User: A tyrosine on a strand sits amid the site I want to cover, on a phospholipase D-like domain-containing protein from Bacteroidales.

The target: MYKRRLKGYASVGYKIQQSDSKDLFGVGQSAIFTGKNYQDSFFADLLNASKSIIISATKLWFAKRVPILELLAELSARGVEVIVFTRQLSDKDKMLLSGVQVNVKEKLSLHASIIDKSVVWYGSVNYLGYNAEDNHTMRIMESSIAEEVIEILYE

My starting minibinder: QKKKKKKKSRSKENEERFERFLRRFRESGTSEDELSHEFFEFLLELIARNLSREEFAKFFRQFLRFIRRRR

Predicted complex (target, then binder):
């Protein structure tokens, strides 16, 4: 039974975050998501950001991804520091990310997002691109872990 | 007393499982993307065993330090 639930856990990460169960994380603020079910929780974290957002996405893909670009621009305009790490930055994507600081690191391998230096998303999900169902991400609210991920990004 | 012993044994078992996970990949050429996927699967397996938030945070922190040392 539990092995079948593990393999069918496409939406469990979102459910764990909202459930009364504390068996996994004790406070319900940490969860595990797939590349298809992370989005509502991720956007909620972005909407609640008050200080900073750092997104590491090795590849940018903004075809028809207007909602996240608009949100990042709005947050930046409100004084939230928005920083993106990526491997390459085309002139087109530079214009789309107006108001966002972009750090280009050609050997960037980390997929992560850090909100307010306290919430960490980490995994194989591309937060600014395209994702398959078998991509994954973890969410944890731990400032010490946020600090470690930030250090890795700026190395 | 019986519950205490079982809980302590489970925590020691989780530590041993994580150490085996790290040993499996310590000398490998596994990419960071593959390592994060394997760590994701490892955590899912432990969630079914009632992984505590403290254990999750500890293993996540140790995993980040592990990938950092490989760089």
């Amino acid at each position: 039974m539990y092995k079948r639930r593990l393999k069918g856990y496409a939406s469990v990460g979102y459910k764990i975050q909202q459930s009364d169960s504390k068996d996994l994380f004790g406070v319900g603020q940490s969860a595990i998501f797939t590349g298809k079910n992370y989005q509502d929780s991720f956007f909620a974290d972005l909407l609640n950001a008050s200080k900073s957002i750092i997104i590491s996405a090795t590849k940018l893909w903004f075809a028809k991804r207007v909602p996240i670009l608009e949100l990042l621009a709005e947050l930046s305009a409100r004084g939230v520091e928005v920083i993106v790490f990526t491997r390459q930055l085309s002139d087109k994507d530079k214009m789309l990310l107006s108001g966002v600081q972009v750090n280009v690191k050609e050997k960037l391998s980390l997929h992560a997002s850090i909100i307010d230096k306290s919430v960490v998303w980490y995994g194989s999900v591309n937060y600014l691109g395209y994702n398959a169902e078998d991509n994954h991400t973890m969410r944890i609210m731990e400032s010490s872990i946020a600090e470690e991920v930030i250090e890795i990004l700026y190395e | 007393q019986k519950k205490k012993k079982k809980k302590k044994s489970r925590s020691k078992e989780n530590e041993e499982r994580f150490e085996r996970f790290l040993r499996r990949f310590r000398e490998s050429g596994t990419s960071e993307d593959e390592l994060s996927h394997e760590f994701f699967e490892f955590l899912l397996e432990l969630i079914a065993r009632n992984l505590s938030r403290e254990e999750f945070a500890k293993f996540f922190r140790q995993f980040l330090r592990f990938i950092r040392r490989r760089r």

How do they meet?

Model: The binder's second and third helices gather around that tyrosine, target Tyr122, and nearby hydrophobic residues. Every structure and outcome here reflects a model's prediction, not an experiment. Substitutions are always in the binder, and the residues they touch are the target's.

User: What does Ile67Phe do? The isoleucine, in helix 3, rests on Tyr122.

Model: Computed binding goes down. Phenylalanine meets Leu110 and Ile152 instead, suggesting the ring fits poorly beside Tyr122. The starting design remains the incumbent, the best so far.

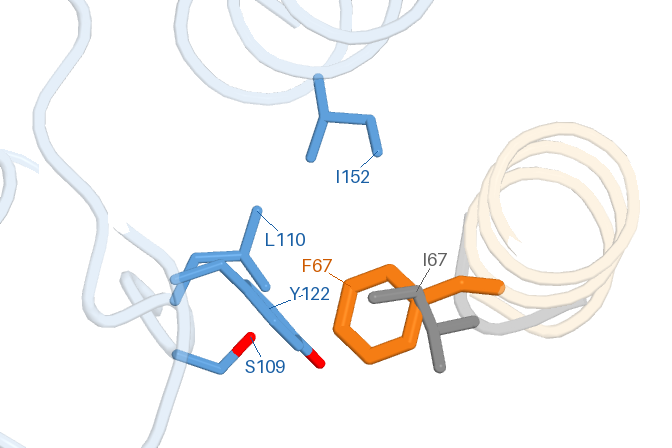
Ile67Phe near Tyr122 and Ile152, with the old side chain gray, the new orange and target residues blue. These views use one predicted model apiece and draw its polar contacts as dashes; the text counts only contacts that most of the models share.

User: And Asp33Tyr/His37Gln/Ser52Val/Arg65Glu? In helix 2, Asp33 hydrogen-bonds to His111 and His37 touches His136. Binder loop residue Ser52 is free, while helix 3's Arg65 pairs with Glu148.

Model: This design comes out behind in the prediction. Binder Gln37 hydrogen-bonds to Ser124 and the Asp134 backbone, but the tyrosine and valine only graze the target. The new glutamate loses the salt bridge and may repel Glu148.

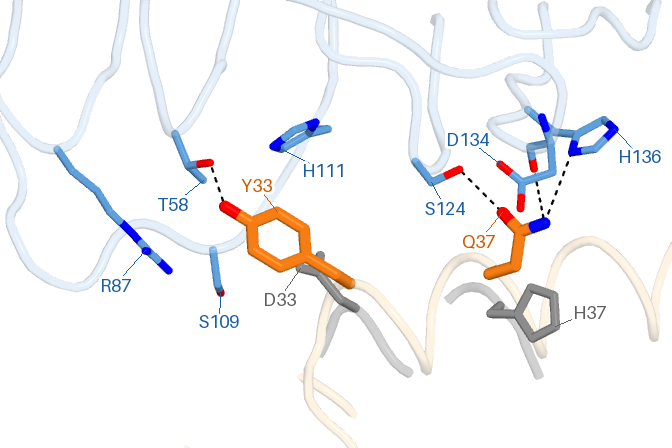
His37Gln and Asp33Tyr near target His111, Asp134 and His136.

User: What about Gln1His/Ser36Thr/Phe40Met? Gln1 has no steady partner. In helix 2, Ser36 touches Tyr122 and His136, and Phe40 lies against Ile32 and His136.

Model: Predicted binding is stronger, making this the incumbent. The threonine meets Tyr122 and Gly123, the methionine follows His136, Thr137 and Met138, and the histidine stays free. A flexible chain may suit that strand, though no substitution is isolated.

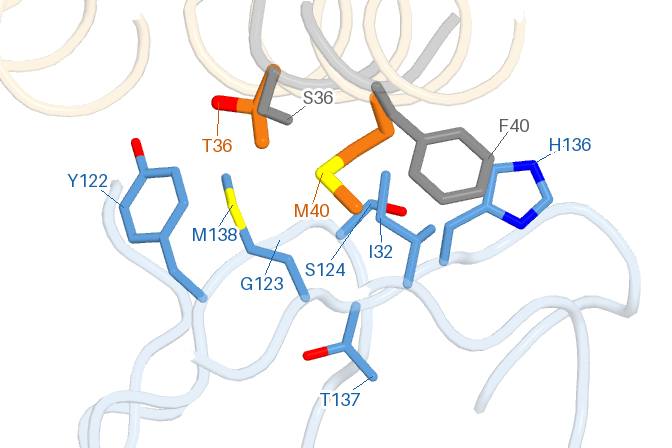
Phe40Met and Ser36Thr near target Tyr122, His136 and Met138.

User: Phe56Met? That helix 3 ring contacts Val27, Met138 and Ile140.

Model: It is predicted to boost binding and is carried forward. Methionine keeps Met138 and shifts toward Ser30, Ala31 and Ile32, probably following the surface more easily than a rigid ring.

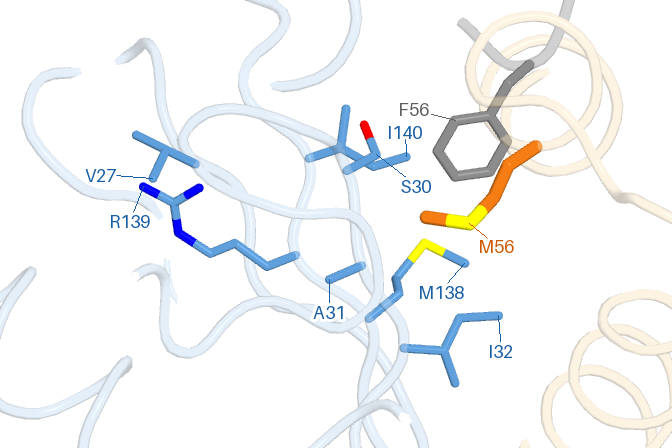
Phe56Met among target Ser30, Ile32 and Met138.

User: How about Leu43Met, where the helix 2 leucine leans on Ile32?

Model: Computed binding is essentially unchanged, so leucine stays. Methionine only brushes Ile32, suggesting this contact has some slack.

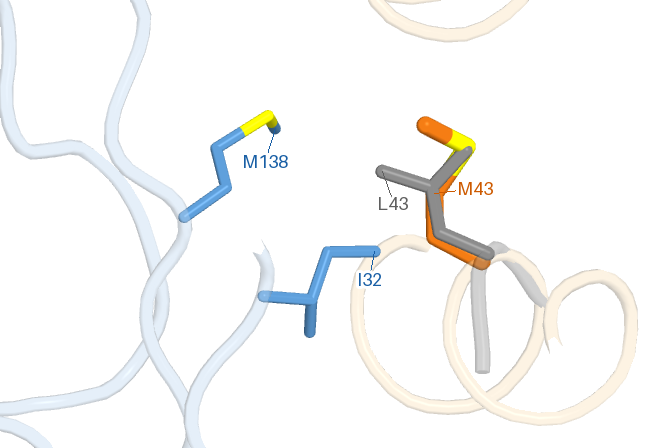
Leu43Met beside target Ile32 and Met138.

User: Consider Glu32Asp/Leu43His/Arg61Glu/Leu64Val. In helix 2, Glu32 hydrogen-bonds to Ser109 and Leu43 touches Ile32. In helix 3, Arg61 engages Glu142, Ser144 and Ile145, while Leu64 covers Tyr122, Val149 and Ile152.

Model: Computed binding drops sharply. The aspartate and histidine keep those partners, but binder Glu61 loses the salt bridge and hydrogen bond, and valine misses Tyr122 and Ile152. Charge reversal and thinner packing plausibly both contribute.

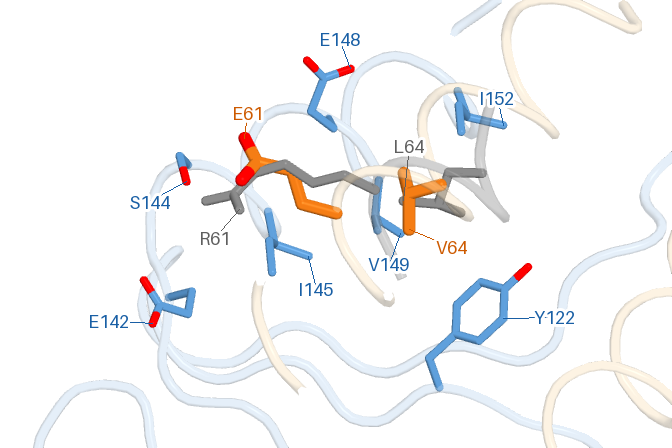
Leu64Val and Arg61Glu near target Tyr122, Glu142 and Val149.

User: What of Lys2Phe/Asp33Glu/His37Lys/Arg53Ser? Lys2 is free, Asp33 pairs with Arg87, His37 contacts Ser124 and Asp134, and helix 3's Arg53 lies on Gln29 and Ser30.

Model: It comes out ahead in the prediction and becomes the incumbent. Binder Lys37 forms a salt bridge with Asp134, the serine hydrogen-bonds to Ser30, and the glutamate keeps Arg87 while adding Ser109. The phenylalanine has no partner, so better polar pairing is the likelier explanation.

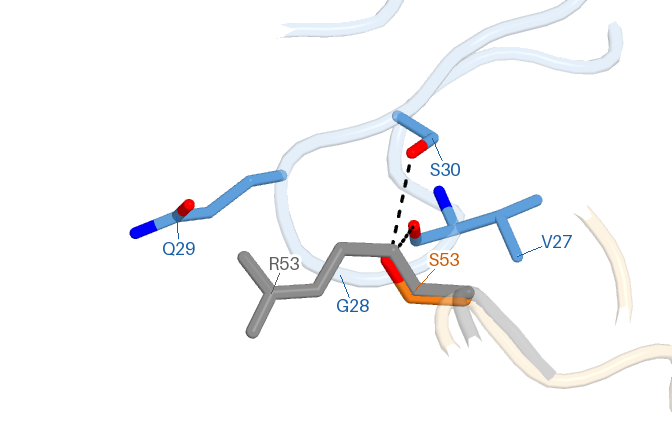
Arg53Ser beside target Gln29 and Ser30.

User: And Leu43Asp/Leu51Glu/Phe60Trp/Arg61Trp? Leu43 touches Ile32 and Met138, and loop residue Leu51 skims Val27 and Ile32. Helix 3's Phe60 nestles among Val120, Tyr122, Met138, Ile140 and Ile145, while Arg61 pairs with Glu142.

Model: This design is far less likely to bind, by the model, which cannot place it reliably. With no contacts to read, I can only suspect charge against hydrophobic surface and crowding by the tryptophans.

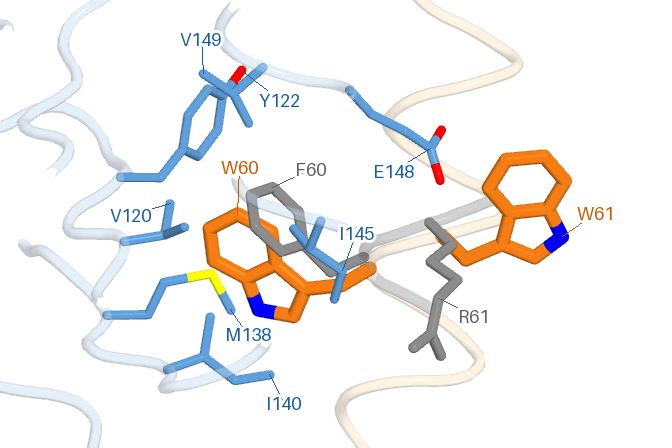
Phe60Trp and Arg61Trp, overlaid on the earlier pose, near target Tyr122 and Ile145.

User: Glu41Trp/Ala57Gly/Phe63Ser/Arg68Gln? Helix 2's Glu41 hydrogen-bonds to His136. In helix 3, Ala57 grazes Ile140, Glu142 and Ile145, Phe63 touches Tyr122, and Arg68 pairs with Glu151 and Glu155.

Model: Predicted binding is much weaker. Tryptophan and glutamine find new partners, but serine leaves Tyr122 and the arginine's salt bridges vanish. Those losses may outweigh the gains, and glycine could loosen the helix.

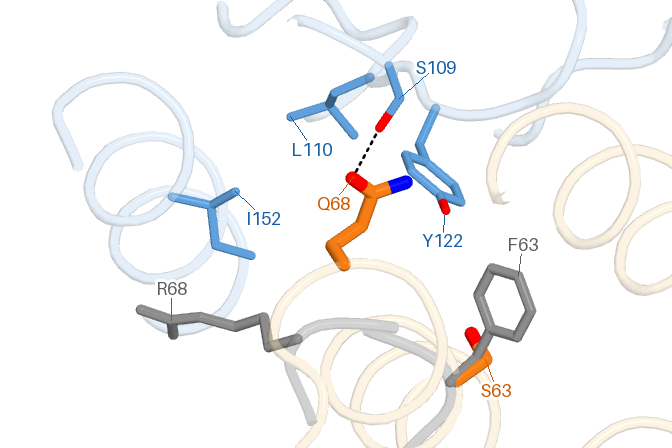
Arg68Gln and Phe63Ser near target Tyr122 and Ile152, with the old binder overlaid on the new pose.

User: What happens with Lys37His/Leu43Met/Leu44Tyr/Phe60Leu? Lys37 pairs with Asp134, Leu43 and Phe60 share Met138, and helix 2's Leu44 contacts Ile32, Thr34 and His136.

Model: The prediction is about level, so the incumbent stays. Tyrosine adds Ala10, histidine trades the salt bridge for a hydrogen bond, and the new methionine and leucine cover less. Gains and losses may cancel.

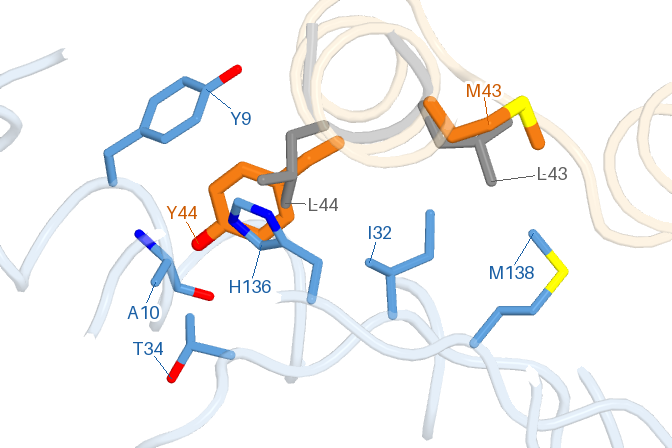
Leu44Tyr and Leu43Met near target Ala10, Ile32 and Met138, with the old binder overlaid on the new pose.

User: And Arg26Lys/Ala48Gly/Phe60Leu? Arg26 in helix 1 and Ala48 in helix 2 lack steady contacts, while Phe60 fills the hydrophobic patch.

Model: Computed binding holds steady, and nothing is kept. Leucine loses Val120 but reaches the rest of the patch, which apparently suffices.

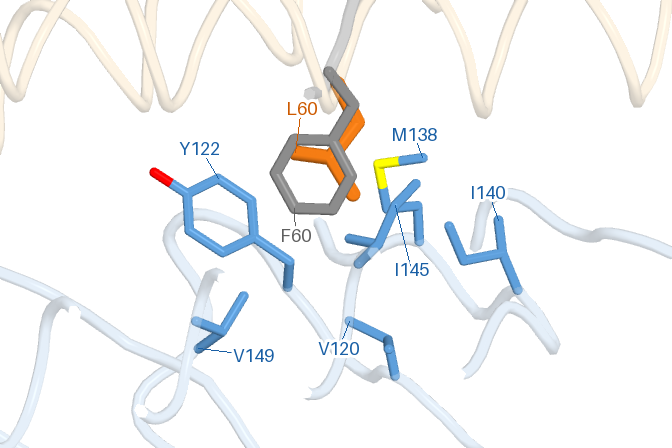
Phe60Leu among target Val120, Tyr122 and Met138.

User: What about Glu33Ala? The glutamate pairs with Arg87 and touches Ser109.

Model: Predicted binding is about the same, and glutamate stays. Alanine merely brushes Ser109, so that salt bridge seems dispensable.

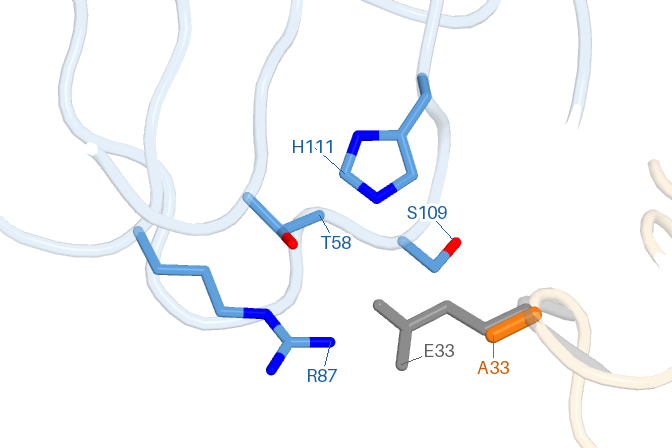
Glu33Ala near target Arg87 and Ser109.

User: Glu32Asn/Phe60Leu/Gln62Glu/Arg71Gln? Glu32 hydrogen-bonds to Ser109, Phe60 occupies its patch, helix 3's Gln62 is free, and terminal Arg71 pairs with Glu155.

Model: The model sees little difference, leaving the incumbent in place. Asparagine retains the hydrogen bond, leucine holds Tyr122, Met138 and Ile145, and the new glutamate is free. The terminal salt bridge goes, apparently at little cost.

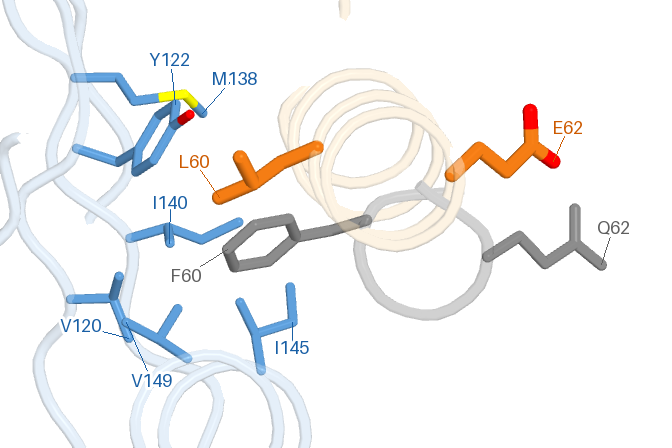
Phe60Leu and Gln62Glu with target Tyr122, Met138 and Ile145.

User: How does Glu33Ile/Leu51Tyr/Arg65Leu fare? Glu33 pairs with Arg87, Leu51 skims Val27 and Ile32, and Arg65 pairs with Glu148.

Model: It is predicted to diminish binding. Isoleucine settles against Ser109, Leu110 and His111, tyrosine finds no partner, and both salt bridges disappear. Since Glu33Ala is tolerated, losing the Glu148 pairing is the more suspect of the two.

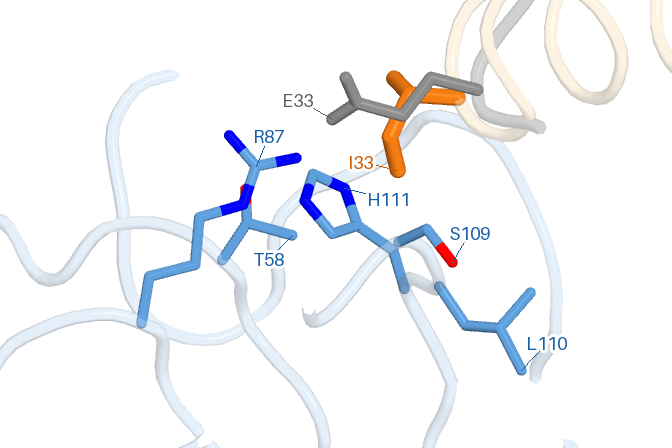
Glu33Ile near target Arg87, Leu110 and His111.

User: And Leu51Phe/Ala57Met/Phe63Ala? Leu51 and Ala57 make only glancing contacts, and Phe63 rests on Tyr122.

Model: Computed binding goes down steeply. Methionine reaches Ile140 and Ile145, the other new residues lack steady contacts, and binder Met56 loses Ser30 and Ile32. Added bulk at position 57 may displace the helix, or the lost Tyr122 contact may be responsible.

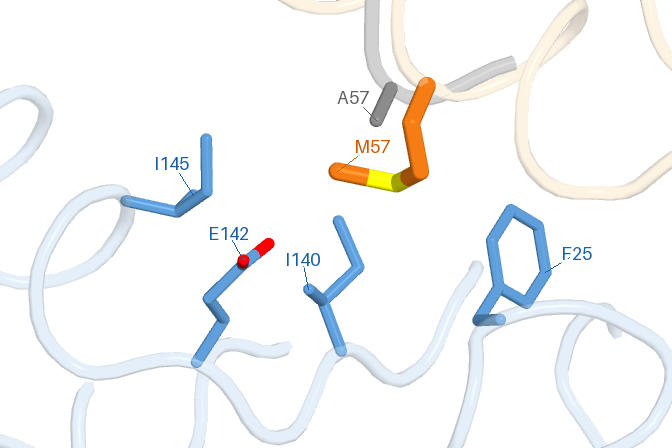
Ala57Met near target Ile140 and Ile145, with the old binder overlaid on the new pose.

User: What about Phe60Asn/Leu64Asp/Arg65Gln? Phe60 and Leu64 cover the patch around Tyr122, and Arg65 pairs with Glu148.

Model: It falls far behind in the prediction, with no dependable bound arrangement. Polar side chains would presumably shed water against that hydrophobic surface without gaining partners.

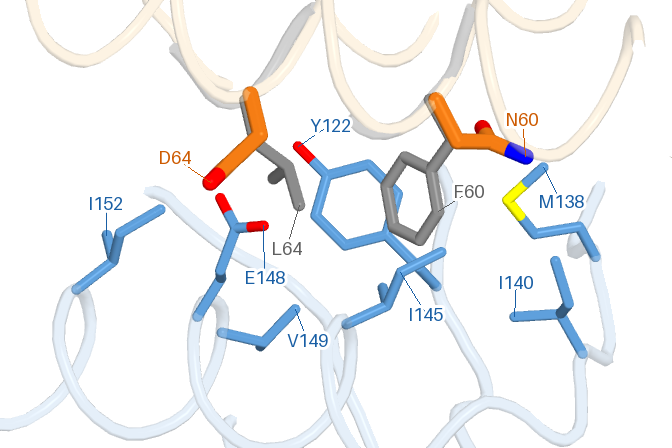
Phe60Asn and Leu64Asp, overlaid on the earlier pose, near target Tyr122, Met138 and Val149.

User: Which design is best overall?

Model: The incumbent, carrying Gln1His/Lys2Phe/Asp33Glu/Ser36Thr/His37Lys/Phe40Met/Arg53Ser/Phe56Met, whose predicted binding is far stronger than the starting design's.

Its sequence: HFKKKKKKSRSKENEERFERFLRRFRESGTSEEELTKEFMEFLLELIARNLSSEEMAKFFRQFLRFIRRRR

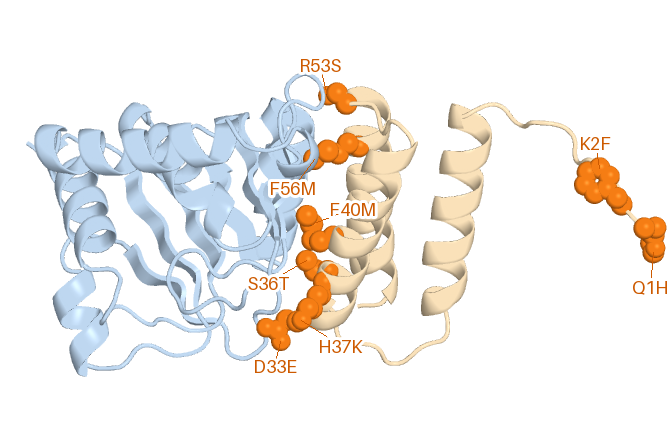
The whole complex, target pale blue and binder pale orange, with substituted side chains as orange spheres.

User: So what does this target want?

Model: The predictions favor hydrophobic cover over target Tyr122, Met138 and Ile32. On the binder, that means phenylalanine or leucine at 60, Phe63, Leu64, leucine or methionine at 43, and Met56, the only gain traced to a single substitution. Binder Thr36, Met40, Lys37 and Ser53 are supported only in combination.

They also favor binder arginines at 61, 65 and 68, facing the target's glutamates, while position 33 can spare its charge. Judging from grouped substitutions, avoid polar residues at 60 and 64, small ones at 63, glycine or bulk at 57, and acids opposite the target's acidic helix.